Client: How does a binder cover a site where greasy side chains, exposed backbone and charged groups lie side by side? My target is a glycoside hydrolase family 95-like protein from an unclassified Caulobacter, possibly just one domain.

The target sequence: MTEMILQSRNDQIYLLPALPSAWPSGHVTGLRARGAVGVDVSWTRGKLESAVLTAAADGRHHVRYGASAIDLDVKKGQRVRLTARDGVLRRA

The starting 88-residue minibinder: QSFAEIAREIRRAFLEGLEKYSDKDLREMLAYFREILRILEENPNAILLVKLPNGKATIIRAKEPGAKELFRRIIRAVERELERQARQ

Predicted complex (target, then binder):
């Protein structure tokens, strides 16, 4: 259990920026990357609108969105909201 | 639920109705899937949030043994459809 949580602390999380224009806007809540983070995400017209990361354990996560990236130091249960404007990921 | 079952569901979500997409849409889809595969091949610790055509999303881990093959098969299917449309 503990080793799985610690391994997720080194994972790189990719929020893919490009999306086929034919696909709808959408949102998903409650996605779980086993041993990593919970992810709630929404997108509009192929672009990230927001993502909320809920930490499964204390750790550090490198989150990428296209050429943009952010490092997050989090505690178990902490929620971090991310947004993107003009492709630039930032903590809100 | 096994990854094989999850992979079948993902393939279905991406490939159902492929013939209804325009050439432009298929090329955008191909670019999206190729980027996913590139990330999986180049980053062994990657966790990708992958959006689906039905407004849902799923998580794919590079450490999952079948993940690369899943996207290779999806890419080939899209390429075959592009070739089919080019002959019309």
């Amino acid at each position: 259990m503990t080793e799985m949580i610690l391994q997720s602390r080194n994972d790189q999380i990719y929020l893919l920026p490009a999306l086929p224009s034919a696909w709808p806007s959408g949102h998903v809540t409650g996605l779980r990357a086993r041993g990593a983070v919970g992810v709630d995400v929404s997108w509009t017209r192929g672009k990230l609108e927001s993502a909320v990361l809920t930490a499964a354990a204390d750790g550090r996560h490198h989150v990428r969105y296209g050429a943009s990236a952010i490092d997050l130091d989090v505690k178990k249960g902490q929620r971090v909201r991310l947004t993107a404007r003009d492709g630039v990921l930032r903590r809100a | 639920q096994s990854f094989a079952e999850i992979a079948r569901e993902i393939r279905r979500a991406f490939l159902e109705g492929l013939e209804k997409y325009s050439d432009k849409d298929l090329r955008e889809m191909l670019a999206y899937f190729r980027e996913i595969l590139r990330i999986l091949e180049e980053n062994p610790n990657a966790i990708l949030l992958v959006k689906l055509p039905n407004g849902k999303a799923t998580i794919i881990r590079a450490k999952e043994p079948g993940a690369k093959e899943l996207f290779r098969r999806i890419i080939r299917a899209v390429e075959r459809e592009l070739e089919r449309q080019a002959r019309q």

Consultant: Every structure and outcome here is computed, with nothing measured at the bench. In the starting model, a binder strand pairs with a target strand, while the binder's second helix covers the target loop from Leu16 to Trp23. Each trial substitutes binder residues and is compared with the baseline, the best design so far.

Client: I'm planning Ile47 to Val and Ala57 to Leu. What happens to binding?

Consultant: Predicted binding decreases sharply, with no reliable pose. Ile47 lay against the target's Asp11, Ile13 and Ala33, and Ala57 against its Val28 and Trp43. Shrinking one may leave a gap, or enlarging the other may crowd the interface.

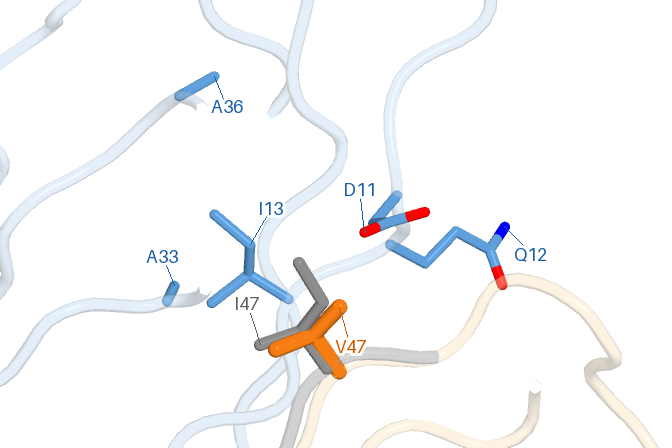
Ile47 to Val near target Ile13 and Ala33, with the old side chain gray, the new orange and target residues blue. These views use one predicted model apiece and draw its polar contacts as dashes; only those that persist from model to model count as bonds in the text.

Client: Does Leu49 to Lys make it bind better?

Consultant: No, it is predicted to bind worse. Leu49 nestled among the target's Leu15, Leu31, Val39 and Val41, probably too greasy a place for a charge. The binder shifts pose, and Lys49 bonds through its backbone to target His27 instead of Tyr14.

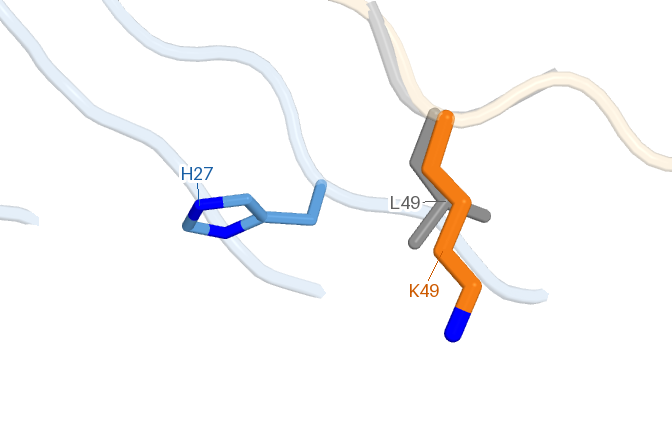
Leu49 to Lys near target His27, with the old binder laid onto the new pose.

Client: Do Tyr21 to Arg and Asp25 to Arg make a better binder?

Consultant: No, a much worse one in the prediction, which finds no dependable arrangement. Both original residues touched target Ala22, and Tyr21 hydrogen-bonded to target Trp23. Two long, positive side chains may suit that uncharged patch poorly.

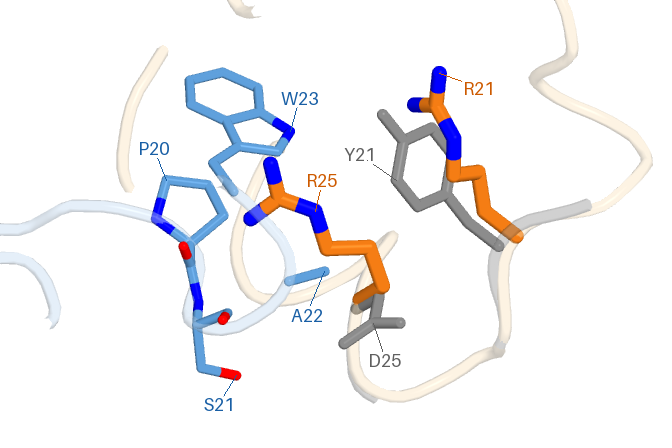
Tyr21 to Arg and Asp25 to Arg, laid onto the earlier pose near target Ala22 and Trp23.

Client: Does Ala46 to Ser with Ile59 to Met weaken or strengthen the association?

Consultant: It greatly weakens the modelled association, leaving the pose uncertain. Ala46 met target Tyr14, while Ile59, on the second strand, covered target Leu31, Arg32 and Ala33. Added polarity or lost branching could be responsible.

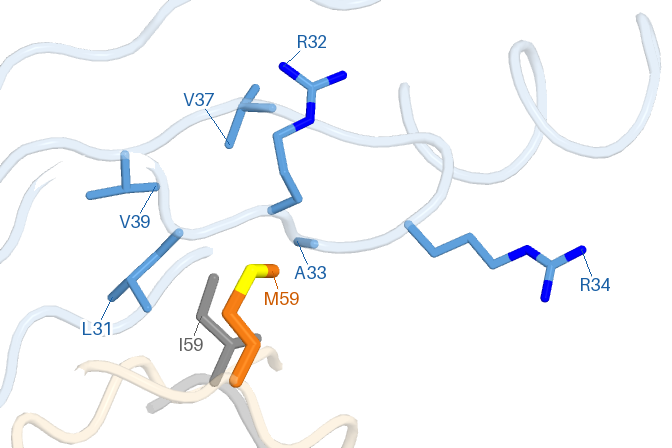
Ile59 to Met, laid onto the earlier pose near target Leu31, Arg32 and Ala33.

Client: What if we go with Ile36 to Asn and Lys51 to Pro?

Consultant: Predicted binding gets much weaker, and no trustworthy complex emerges. Ile36 offered target Leu16 a hydrophobic partner. Lys51 hydrogen-bonded to that residue's backbone and lay along target Leu19 and Trp43. This pair cannot tell us which change matters.

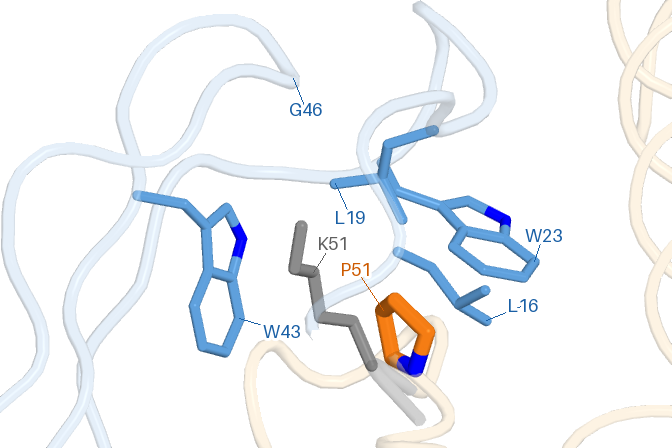
Lys51 to Pro, laid onto the earlier pose near target Leu16, Leu19 and Trp43.

Client: Would you expect Glu28 to Met and Leu49 to Phe to destabilise the complex?

Consultant: Yes, it is likely destabilised severely, with no clear docking. Methionine cannot reproduce Glu28's hydrogen bonds to target Ser21, and phenylalanine may be too bulky for the pocket Leu49 filled.

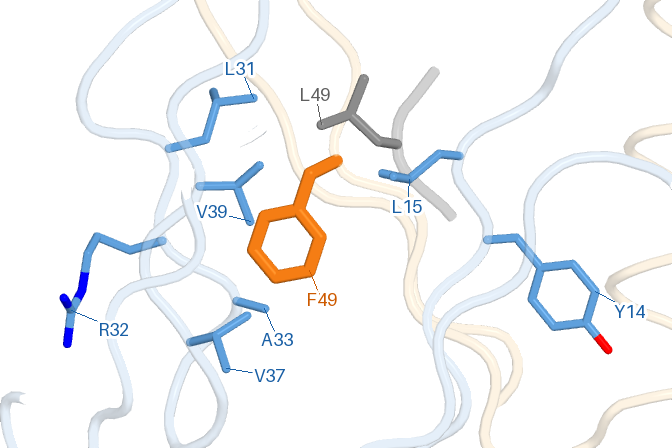
Leu49 to Phe, laid onto the earlier pose near target Leu15, Leu31 and Val39.

Client: Suppose I introduce Ile47 to Tyr and Leu52 to Ile. What happens?

Consultant: Computed binding decreases. Tyr47 keeps the strand pairing and hydrogen-bonds to target Arg34, but gives up contact with target Asp11 and Ile13, perhaps a poor trade. Position 52 loses only a faint touch on target Trp23.

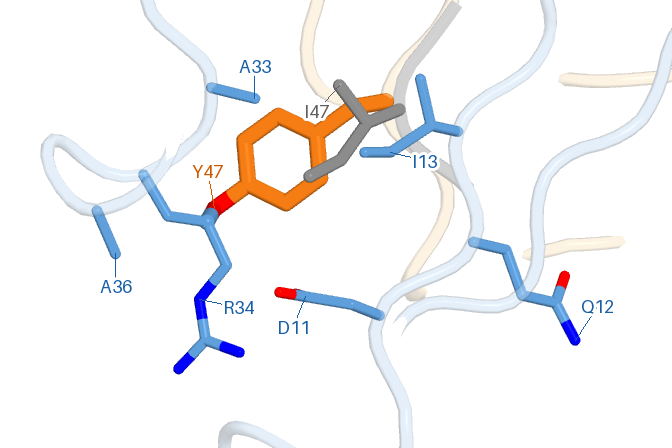
Ile47 to Tyr near target Asp11, Ile13 and Arg34.

Client: Does Glu35 to Pro improve binding?

Consultant: No, predicted binding is far worse, without a credible pose. Glu35 only grazed target Leu16, so lost contact explains little. Proline lacks the backbone NH a helix needs and probably distorts the second helix.

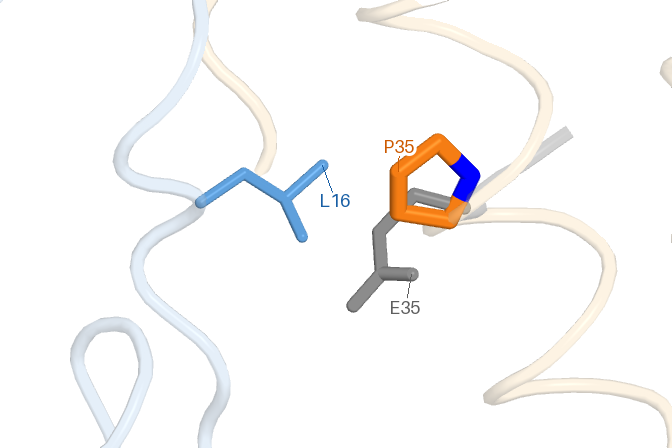
Glu35 to Pro, laid onto the earlier pose near target Leu16.

Client: Is the binder better with Glu28 to Val and Lys63 to Phe?

Consultant: No, it is predicted to be much worse and cannot be placed reliably. Lys63 had no consistent target partner, so suspicion falls on losing Glu28's bonds to target Ser21, though neither substitution is isolated.

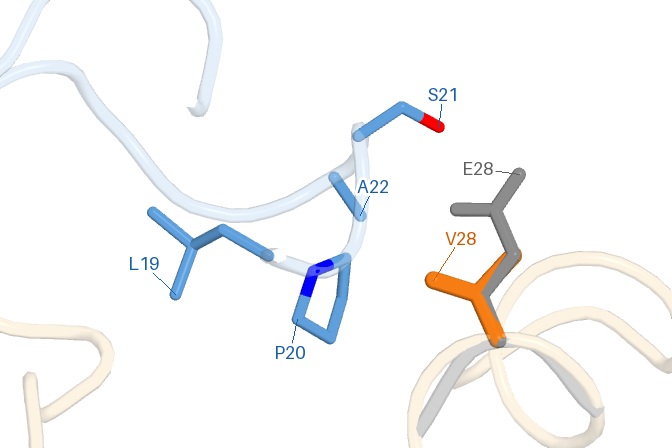
Glu28 to Val, laid onto the earlier pose near target Pro20 and Ser21.

Client: Do Asp25 to Phe and Lys51 to Ile weaken or strengthen the association?

Consultant: They weaken it in the model. Both gain contact with target Trp23, but Lys51's hydrogen bond goes, and binder Tyr21 loses its hold on target Ala22 and Trp23. Phe25 may be displacing that tyrosine.

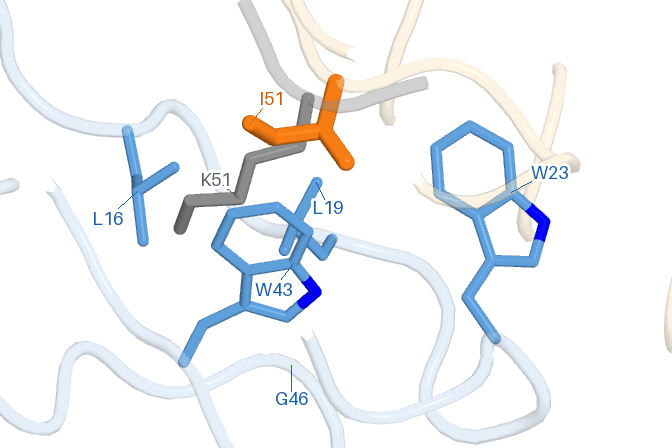
Lys51 to Ile near target Leu16, Leu19, Trp23 and Trp43.

Client: What happens with Phe14 to Tyr and Arg61 to Asp?

Consultant: Predicted binding improves, making this the baseline. The first helix's new tyrosine keeps phenylalanine's contact with target Trp23. Arg61 formed a salt bridge with target Asp11 but also lay against the positive Arg34, whereas Asp61 pairs with Arg34 itself. Binder Asn45 and Ile47 also engage that arginine, and binder Gly55 gains a backbone bond to target His27. The charge reversal is a plausible cause, but is untested alone.

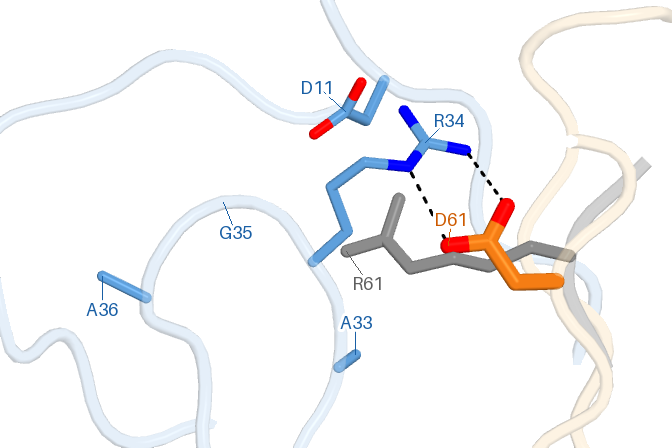
Arg61 to Asp near target Asp11 and Arg34.

Client: Would Thr58 to Ile destabilise the complex?

Consultant: No, the complex is likely stabilised, and this becomes the baseline. Either residue merely brushes target Leu31, so direct contact doesn't explain it. Elsewhere, binder Asn45 gains a backbone bond to target Gln12, while binder Leu48 leaves target Tyr14.

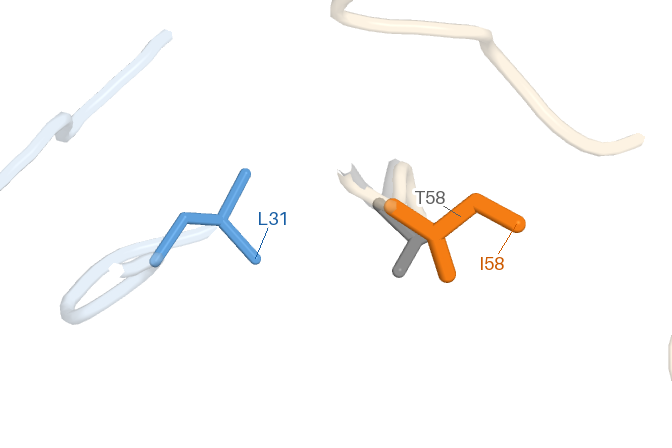
Thr58 to Ile near target Leu31.

Client: I'm planning Leu49 to Ile and Lys51 to Pro. What happens to binding?

Consultant: Predicted binding increases, and both enter the baseline. Ile49 stays in the hydrophobic pocket, exchanging target Val41 for Val39, and adds a backbone bond to target Leu16. Pro51 gives up lysine's hydrogen bond but rests against target Leu16, Leu19 and Trp43. Binder Ile39 and Val50 also reach target Pro17. Proline's earlier showing may therefore have reflected Asn36 or the different background.

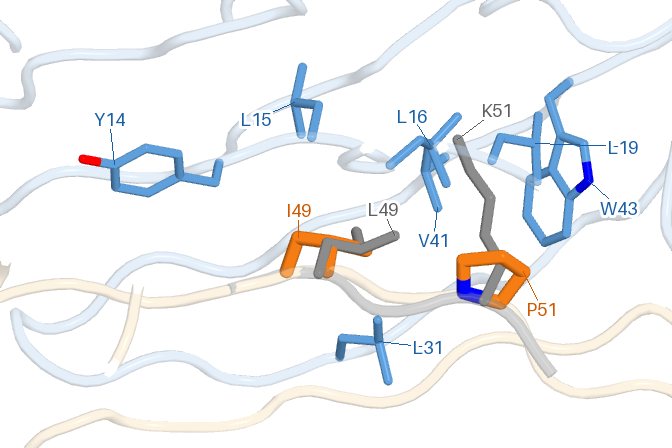
Leu49 to Ile and Lys51 to Pro near target Leu15, Leu16, Leu31 and Trp43.

Client: Do Tyr32 to Ile and Pro53 to Tyr help it bind?

Consultant: No, it is expected to bind far worse. Both positions lose target Trp23, as do binder Tyr14 and Tyr21. Ile32 still meets target Ala18 and Pro20, while Tyr53 just skims target Ala22. The enclosure around the tryptophan seems to open up.

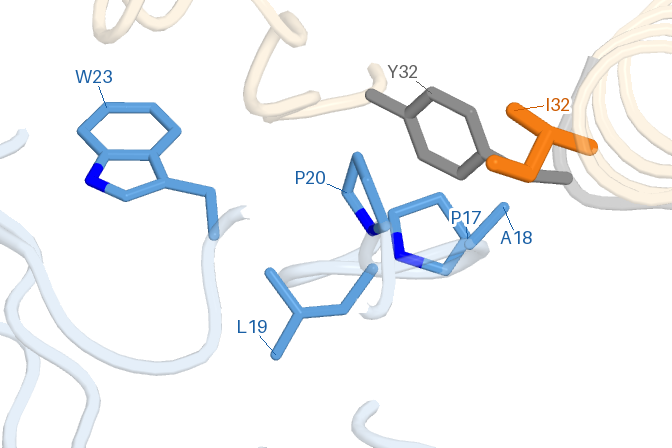
Tyr32 to Ile near target Ala18, Pro20 and Trp23.

Client: Do Glu28 to Met and Glu35 to Lys make a better binder?

Consultant: No, a far worse one by prediction. Lys35 keeps the contact with target Ala18. Met28 touches target Pro20 and Ala22 but forfeits both hydrogen bonds to Ser21, and binder Tyr21's bond to target Trp23 goes too. Every replacement of Glu28 has fared badly, though always with a companion substitution.

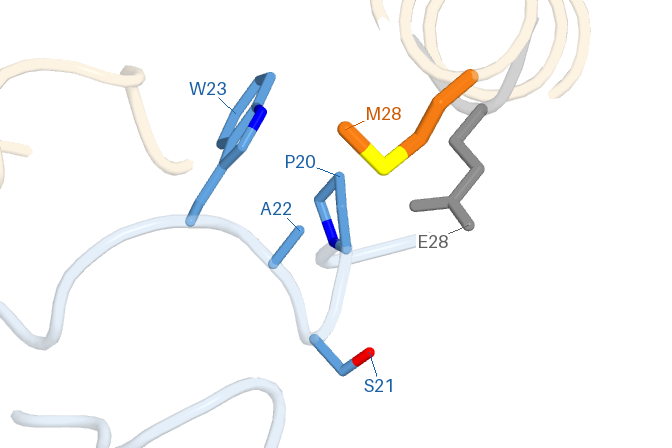
Glu28 to Met near target Pro20, Ser21 and Ala22.

Client: Do Ile47 to Leu and Lys56 to Ile weaken or strengthen the association?

Consultant: They weaken the computed association. Leu47 keeps the same partners, and position 56 stays marginal to target His27 and Trp43, so these contacts offer little explanation. Binder Ile49 loses target Leu31 and binder Pro51 loses target Leu16, suggesting a looser strand fit.

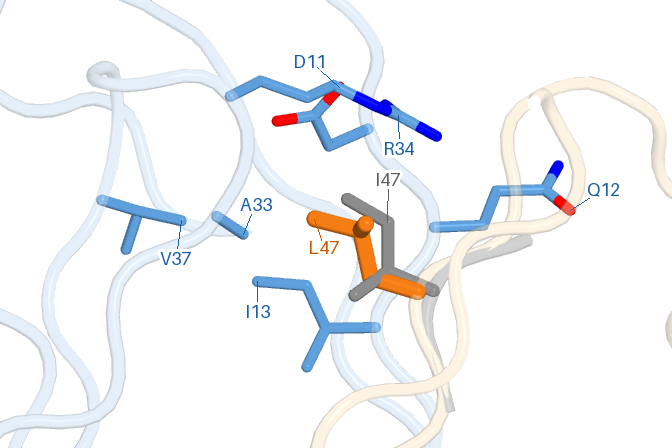
Ile47 to Leu near target Ile13, Ala33 and Arg34.

Client: What if we go with Asn45 to Asp and Asp61 to Trp?

Consultant: Predicted binding gets much weaker. Asn45's backbone bond and Asp61's salt bridge, both to target Arg34, disappear, and the replacements hardly reach the target. Asp45 also brings negative charge near target Asp11, which may add to the cost.

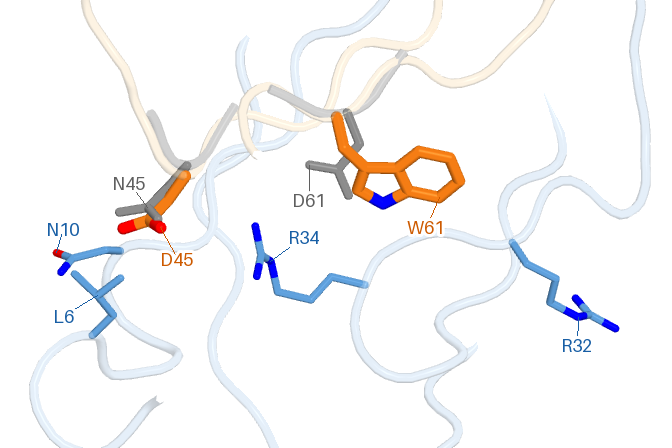
Asn45 to Asp and Asp61 to Trp near target Asn10, Arg32 and Arg34.

Client: Would Tyr21 to Phe and Ala57 to Tyr destabilise the complex?

Consultant: Yes, it is likely destabilised a great deal. Without the hydroxyl, Phe21 cannot hydrogen-bond to target Trp23 and has no steady contact. Tyr57 adds target Leu31 to its partners Val28 and Trp43, but its bulk may shift the binder, whose Met29 also loses target Trp23.

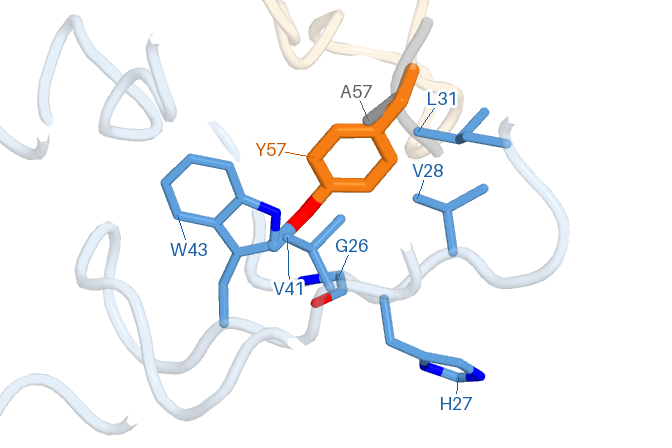
Ala57 to Tyr near target Val28, Leu31 and Trp43.

Client: Which design comes out best?

Consultant: The one carrying Phe14 to Tyr, Leu49 to Ile, Lys51 to Pro, Thr58 to Ile and Arg61 to Asp. It is predicted to bind far better than the start, with a confidently modelled interface.

Its sequence: QSFAEIAREIRRAYLEGLEKYSDKDLREMLAYFREILRILEENPNAILIVPLPNGKAIIIDAKEPGAKELFRRIIRAVERELERQARQ

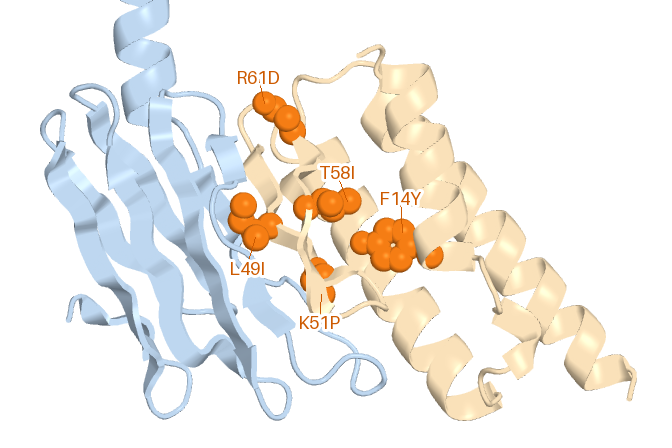
The final complex, target pale blue and binder pale orange, with side chains that differ from the start as orange spheres.

Client: So what does this target want from a binder?

Consultant: The predictions favor a strand paired with the target's Gln12, Tyr14 and Leu16. Branched aliphatic side chains at binder positions 47, 49 and 59 cover the hydrophobic face, with compact Pro51 and Ala57 against target Trp43. Isoleucine is preferred at 58, despite little contact.

They also favor enclosing target Trp23 with the binder's Tyr14, Met29, Tyr32 and Pro53, and keeping three polar pairings: binder Tyr21 with target Trp23, Glu28 with target Ser21, and Asp61 with target Arg34.

They disfavor charge at binder position 49 and proline at 35 in the second helix. Less certainly, since these changes came in pairs, they argue against bulk at 47, 49 or 57, and against trading those polar pairings for extra hydrophobic contact.